Student: The target is the Shewanella antitoxin Xre/MbcA/ParS toxin-binding domain-containing protein: MTKFYGDTIRLSFHKSHLFLVVITILRTFLKWRQLIMVTEAPSASELFRRACDIYDGDLVLAEQLFNSNIPALGNRKPNELLSSPDGRRLLDDLLLKIEYGEFS

The starting nanobody, numbered sequentially along its chain, is: QVQLVESGGGLVQAGGSLRLSCGASGTLLDSVFMGWYRQASGKQRELVASINDRGTTKYADSVKGRFTISRDNAKNTVYLQMNSLKPEDTAVYYCKALAFDDFGRYTYWGQGTQVTVSS

This is the structural model for those sequences.
Amino acid sequence: MTKFYGDTIRLSFHKSHLFLVVITILRTFLKWRQLIMVTEAPSASELFRRACDIYDGDLVLAEQLFNSNIPALGNRKPNELLSSPDGRRLLDDLLLKIEYGEFS
Amino acid sequence: QVQLVESGGGLVQAGGSLRLSCGASGTLLDSVFMGWYRQASGKQRELVASINDRGTTKYADSVKGRFTISRDNAKNTVYLQMNSLKPEDTAVYYCKALAFDDFGRYTYWGQGTQVTVSS
Repeated sequence: MTKFYGDTIRLSFHKSHLFLVVITILRTFLKWRQLIMVTEAPSASELFRRACDIYDGDLVLAEQLFNSNIPALGNRKPNELLSSPDGRRLLDDLLLKIEYGEFS
Repeated sequence: QVQLVESGGGLVQAGGSLRLSCGASGTLLDSVFMGWYRQASGKQRELVASINDRGTTKYADSVKGRFTISRDNAKNTVYLQMNSLKPEDTAVYYCKALAFDDFGRYTYWGQGTQVTVSS
């Protein structure tokens, strides 16, 4: 019971700021392109670990994702984007959409 | 250059145990995911067990409860403890490492070690 309400409060706390968080995310998205040069891109290992976490620690599924041509990435593979900061930022954005968008 | 070297394979009777080791003969990068795969004659290579750079493990359903993967980060070595072995576990066992640096992902495979489980 407490864990259920605690999880609901945590989700609701994140989603209680949902209106502001969504607006902030949208504004951050628009301004993020302007701040990319200052913000350090996530490392390749961090991005891969996040992909694993999205799939409940499944290394095989994460590897399959990273070796798949992804339409949202211009039909490129995540593995092809790891060598540049801009590529890693693009992949970070994809993983955020998968984690929070629940449709990708 | 990194080379993975497996050891510990051999012939064992059903119900027995073996411990496989996979050591790196070079400097691995800071973030390394490790796994054991196996390939039985005439079959596709399959993942048996994996361990990520934080120590989180995953197992194939066919080996859960019987096999345990572990690693020694100081030695860049991964182990596969195989208990309650069955003839179906007979295969060439391969070690795999996924290593990352600032420029990409690198995949390393060992040459394999034969495990034969007899009745």

All structures and binding effects here are computed, not measured. What does R105M, in the binder's CDR3, do?

Tutor: Predicted binding is greatly improved, and this mutant becomes the template for further swaps. Arg105 forms a salt bridge with target Glu63 and a hydrogen bond to Asn79, whereas methionine rests against target Phe48 and Phe66. Covering those rings may be worth more than the polar links. The binder's Tyr37 also gains hydrogen bonds to target Asp58 and the Leu59 backbone.

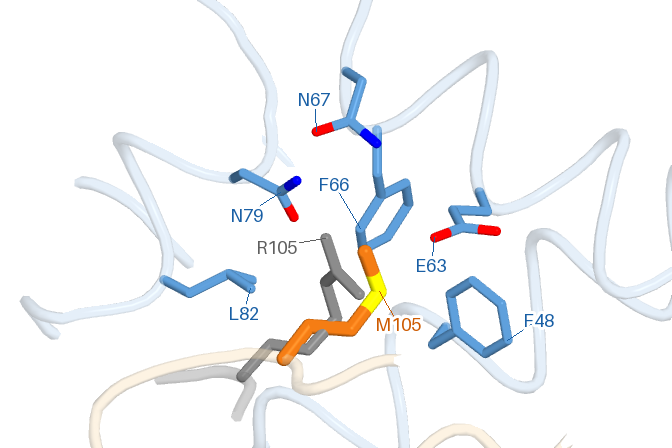
R105M, with the old side chain gray, the new one orange, and target residues including Phe48, Glu63 and Phe66 blue. These views use one predicted model apiece and draw its polar contacts as dashes; the text counts only contacts that most of the models share.

Student: What about D53L with R54D, in CDR2?

Tutor: That is expected to be a much weaker binder. The binder's Asp53 loses its salt bridge to target Arg49, and leucine finds no lasting partner. Position 54 stops leaning on Arg49 and brings a negative charge near the target's own Asp53, probably trading one repulsion for another.

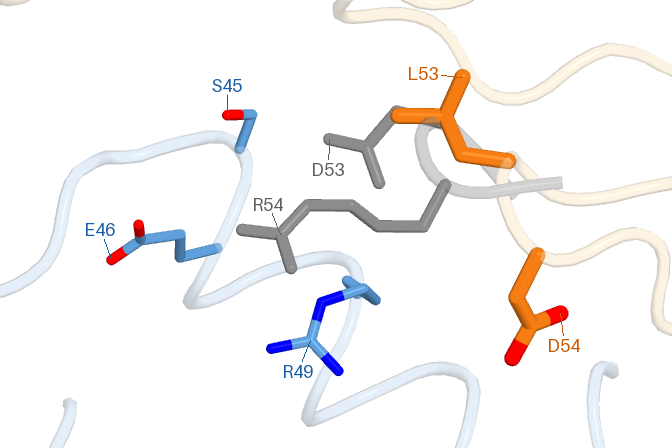
D53L and R54D near target Ser45, Glu46 and Arg49.

Student: And F103M with M105R, in CDR3?

Tutor: The pair is predicted to be deleterious. Either residue at 103 only grazes target Ser83. Arg105 recovers its polar links while binder Tyr37 loses its hydrogen bonds, so undoing the earlier swap is the likelier cause.

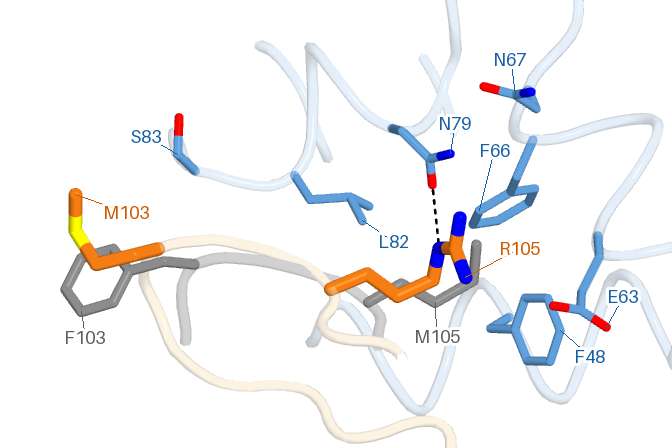
F103M and M105R near target Phe48, Glu63, Asn79 and Ser83.

Student: How does F33A, in CDR1, fare?

Tutor: Predicted binding is sharply reduced. Phe33 spreads across target Ser45, Phe48, Arg49 and Leu59. Alanine reaches only Leu59, presumably leaving much of that surface uncovered.

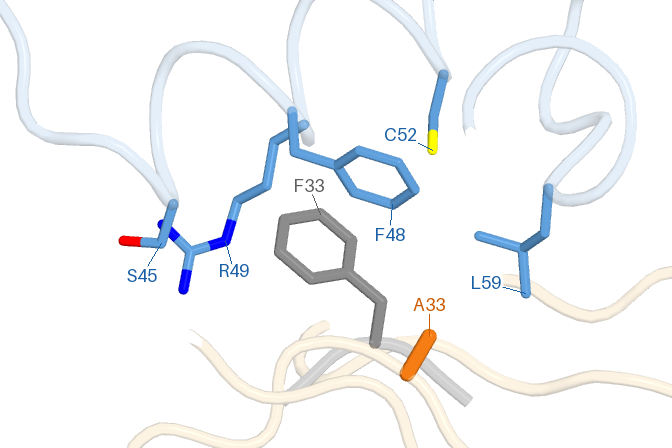
F33A near target Phe48, Arg49 and Leu59.

Student: What does T107Y do in CDR3?

Tutor: It is expected to hurt. Threonine hydrogen-bonds to target Glu63; tyrosine still touches Glu63 but bonds to Asn67 instead. The binder's Ser31 and Phe33 also lose target Ser45, suggesting that the larger side chain disturbs the fit.

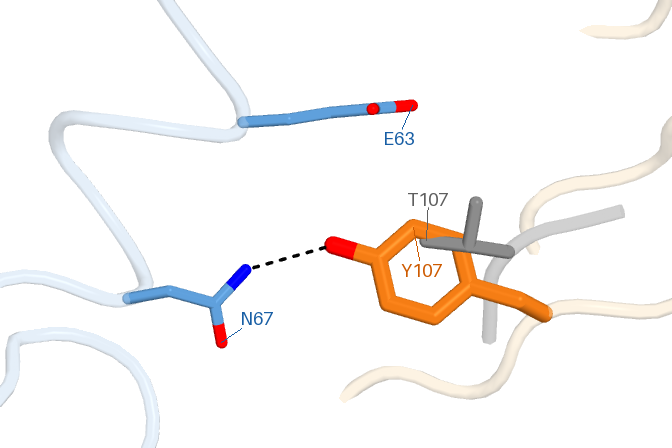
T107Y near target Glu63 and Asn67.

Student: And D53E in CDR2 with F100N in CDR3?

Tutor: The calculation strongly disfavors this mutant and cannot place it reliably, so its contacts are unknown. In the template, Asp53 pairs with target Arg49, and Phe100 covers target Ala44, Ser45 and Phe48, a job for which small, polar asparagine seems ill suited.

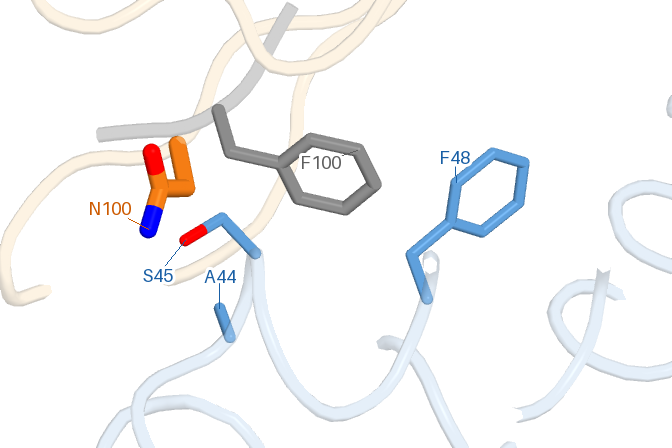
F100N near target Ala44, Ser45 and Phe48.

Student: What about F33W, with S50G in CDR2?

Tutor: Predicted binding is reduced. Despite its size, tryptophan keeps only target Leu59 among Phe33's partners, and glycine loses Ser50's hydrogen bond to the target's Gly57 backbone. Either loss could matter.

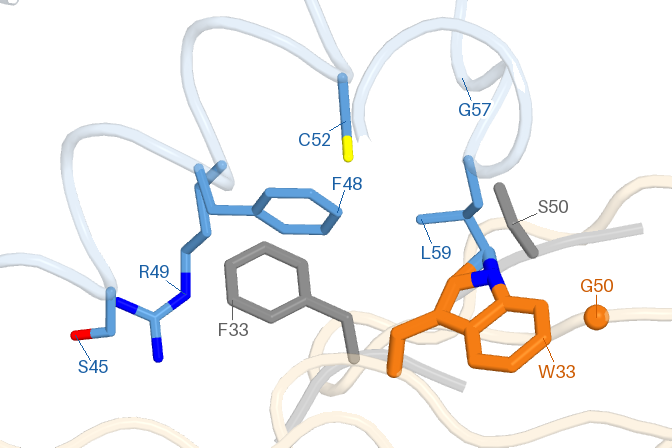
F33W and S50G near target Phe48, Gly57 and Leu59.

Student: How about F103G with G104L, in CDR3?

Tutor: This is predicted to be beneficial and becomes the new template. Direct contacts don't explain it: position 103 only skims the target before and after, and Leu104 holds nothing steadily where glycine brushed target Leu82. The loop may settle differently, since binder Phe100 gains target Leu82, while Met105 gains target Asn79 and leaves Phe48.

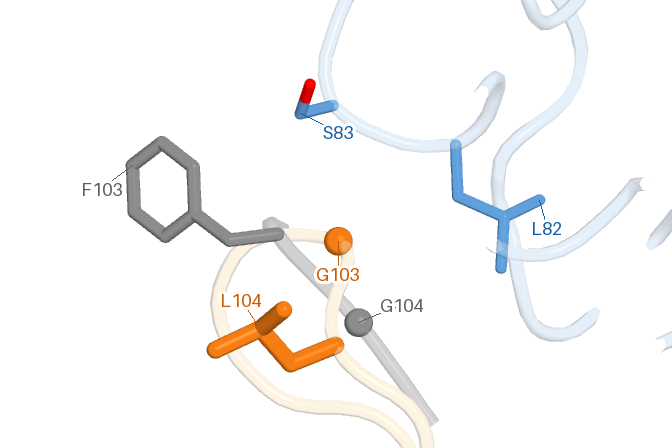
F103G and G104L near target Leu82 and Ser83.

Student: And K58Y in CDR2, with G103L?

Tutor: The pair is predicted to be neutral, so the template stays. Tyr58 still lies against target Asp56 and Gly57, but exchanges lysine's salt bridge with Asp56 for a hydrogen bond to target Asp53. Leu103 reaches target Ser83 and Arg88, while binder Phe100 loses Leu82. Gains and losses may cancel.

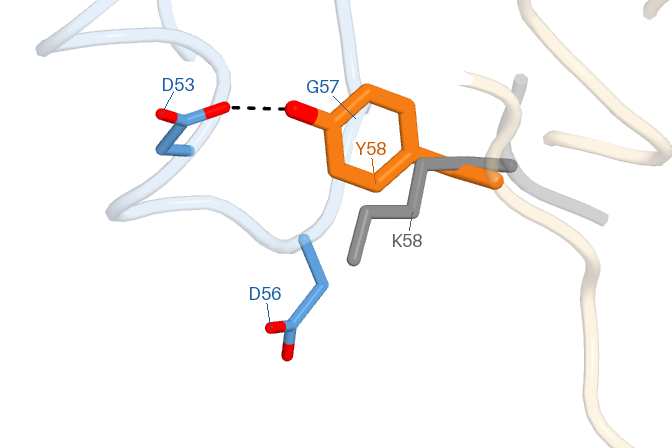
K58Y near target Asp53, Asp56 and Gly57.

Student: What happens with D53T and T107R?

Tutor: They are expected to hurt badly, and no trustworthy arrangement emerges. The swaps remove the charge paired with target Arg49 and the hydroxyl bonded to target Glu63, but their effects cannot be separated.

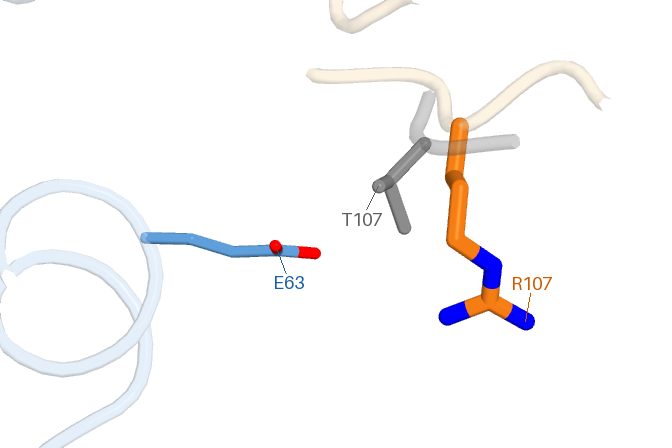
T107R near target Glu63.

Student: And F100Q with T107M?

Tutor: Predicted binding is greatly reduced, and the binder shifts position. The template's Phe100 lies against target Ala44, Ser45, Phe48, Phe66 and Leu82, a largely nonpolar patch where glutamine offers only a hydrogen bond to Ser45. Met107 touches target Glu63 without threonine's hydrogen bond.

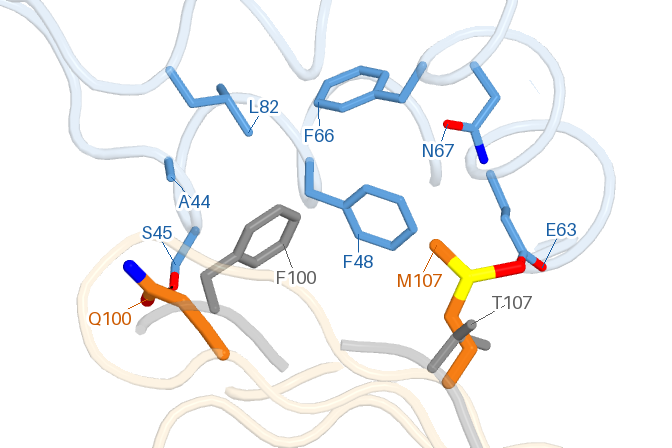
F100Q and T107M near target Ser45, Phe48, Glu63 and Phe66.

Student: What about F100I alone?

Tutor: It is predicted to be strongly deleterious, with no dependable model of the complex. Isoleucine is also hydrophobic, so the patch around target Phe48 probably needs the flat ring's shape and reach.

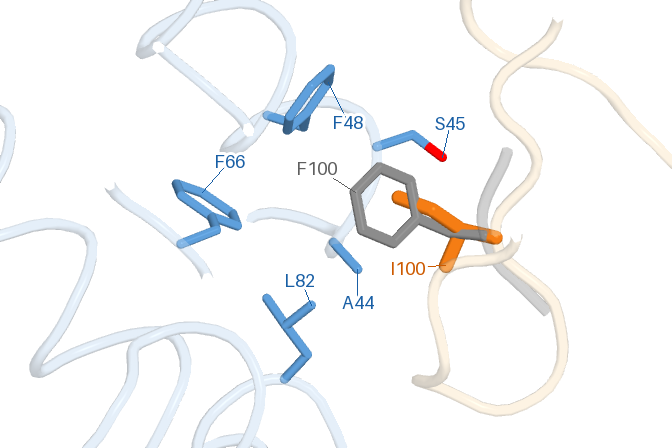
F100I near target Phe48, Phe66 and Leu82.

Student: How do G35R in CDR1 and L98S in CDR3 fare?

Tutor: This mutant is expected to be a far weaker binder, and its placement is uncertain. Gly35 sits at the edge of target Leu59, where arginine may not fit. Serine would probably give up Leu98's packing against target Phe48 and Glu63.

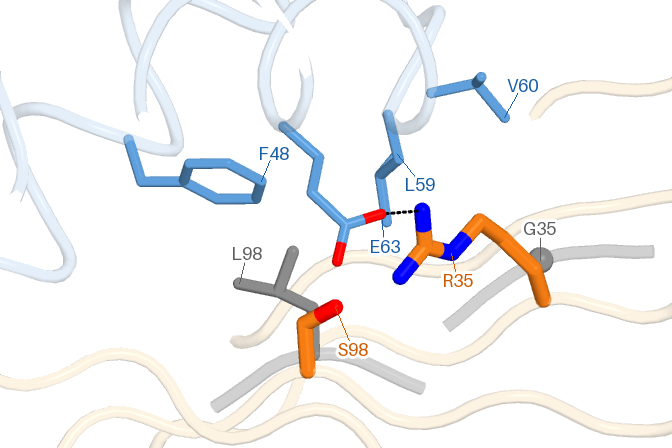
G35R and L98S near target Phe48, Leu59 and Glu63.

Student: And F33L with G35S?

Tutor: They are heavily disfavored by the calculation, which settles on no clear binding mode. Leucine may not match Phe33's spread, which in this template includes target Cys52, and serine adds bulk near target Leu59.

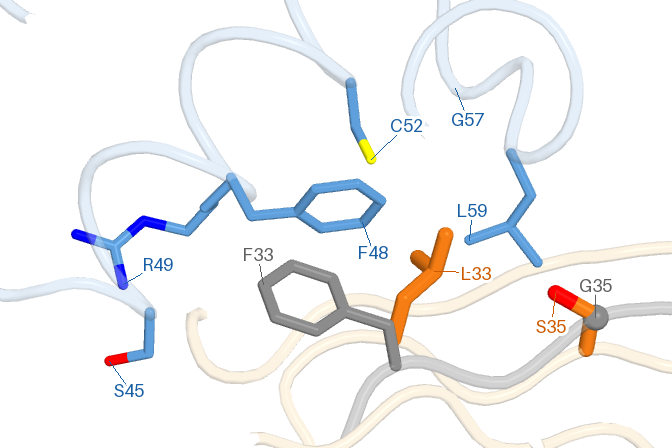
F33L and G35S near target Phe48, Cys52 and Leu59.

Student: What about S31L in CDR1, with F100W?

Tutor: Predicted binding is much reduced. Ser31 only brushes target Ser45, and leucine makes no stable contact. Tryptophan keeps just target Ala44 from Phe100's patch, so it may be too large to sit there.

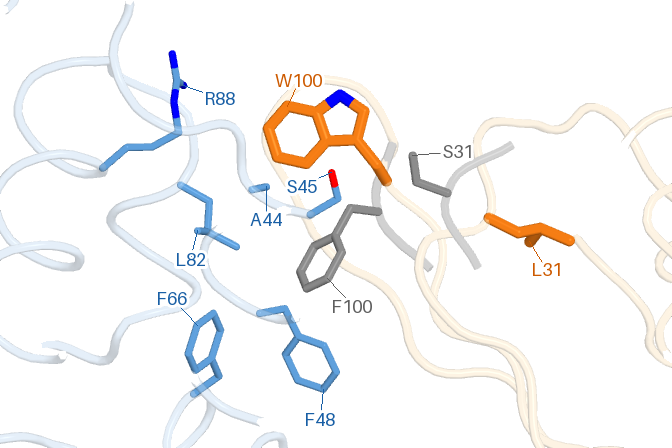
S31L and F100W near target Ala44, Ser45 and Phe48.

Student: And F33L with T107E?

Tutor: That combination is expected to hurt severely. The modelled complex is too uncertain to read, but the binder loses its ring at 33, and glutamate at 107 could repel target Glu63.

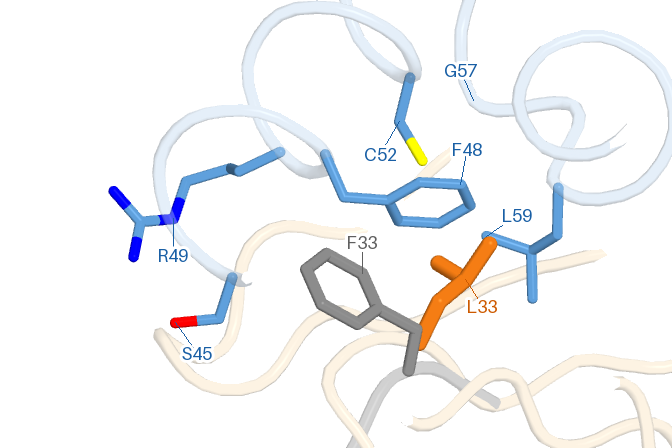
F33L, laid onto the template's pose, near target Phe48, Arg49 and Leu59.

Student: What does D53E do by itself?

Tutor: It is predicted to be highly deleterious. Glutamate keeps the charge, yet the salt bridge to target Arg49 fades to a glancing contact. The extra methylene apparently puts the carboxylate out of position.

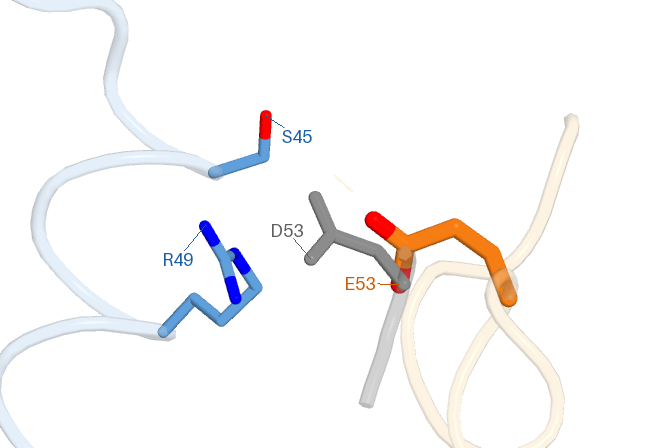
D53E near target Ser45 and Arg49.

Student: And D53H with L98I?

Tutor: The calculation strongly disfavors them. Histidine rests against target Arg49 without a salt bridge, and binder Tyr37 loses hydrogen bonds. Isoleucine keeps Leu98's contacts with target Phe48 and Glu63, making position 53 the likelier cause.

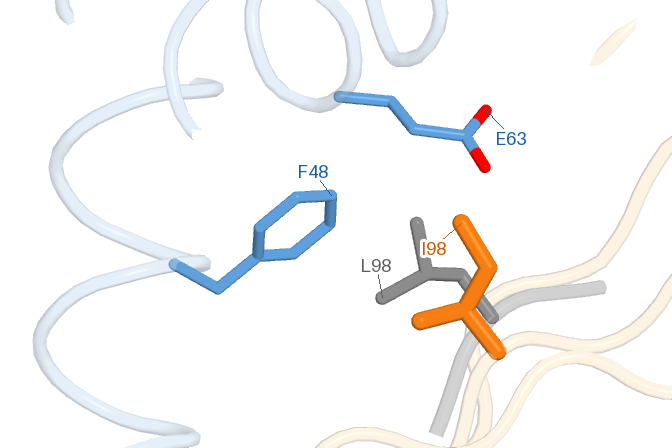
L98I near target Phe48 and Glu63.

Student: How about F33I with T107F?

Tutor: A much weaker binder is expected. Ile33 retains target Phe48, Cys52 and Leu59 but misses Ser45 and Arg49. Phe107 touches target Phe48 and Glu63 but cannot supply threonine's hydrogen bond. Both swaps may contribute.

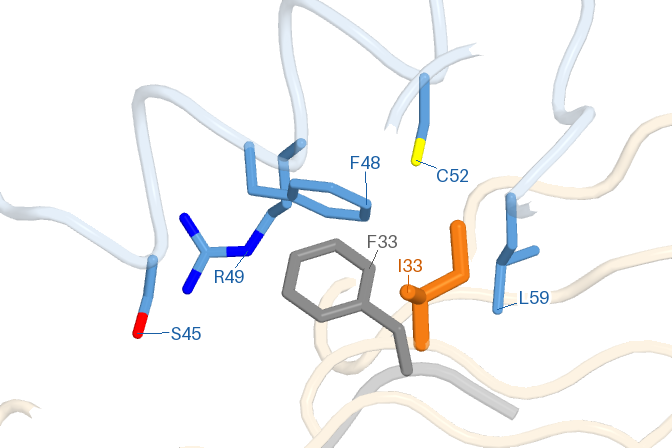
F33I near target Ser45, Phe48, Arg49 and Leu59.

Student: Which design comes out best overall?

Tutor: The template carrying R105M, F103G and G104L, predicted to bind far better than the start: QVQLVESGGGLVQAGGSLRLSCGASGTLLDSVFMGWYRQASGKQRELVASINDRGTTKYADSVKGRFTISRDNAKNTVYLQMNSLKPEDTAVYYCKALAFDDGLMYTYWGQGTQVTVSS

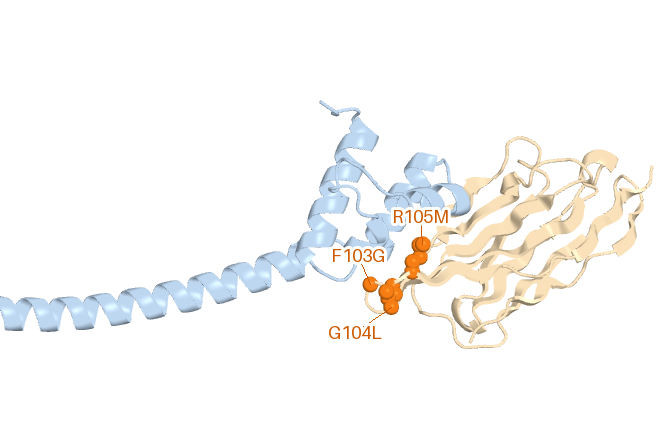
The final complex, with the target pale blue, the binder pale orange and side chains that differ from the start as orange spheres.

Student: So what does this target want from a binder?

Tutor: The predictions favor phenylalanine at binder positions 33 and 100, covering the surface around target Phe48. They favor aspartate at 53 for target Arg49, and the small, hydrogen-bonding threonine at 107 for target Glu63. Methionine is preferred to arginine at 105, and Gly103 with Leu104 is favored as a pair.

In the modelled interface, binder Leu98 adds packing against Phe48, Lys96 pairs with Glu63, and framework Tyr37 hydrogen-bonds to the target's stretch from Asp58 to Val60, though no mutant isolates their roles. The predictions argue against shrinking or enlarging either key ring, adding bulk at 107, or altering the length or charge of the binder's Asp53.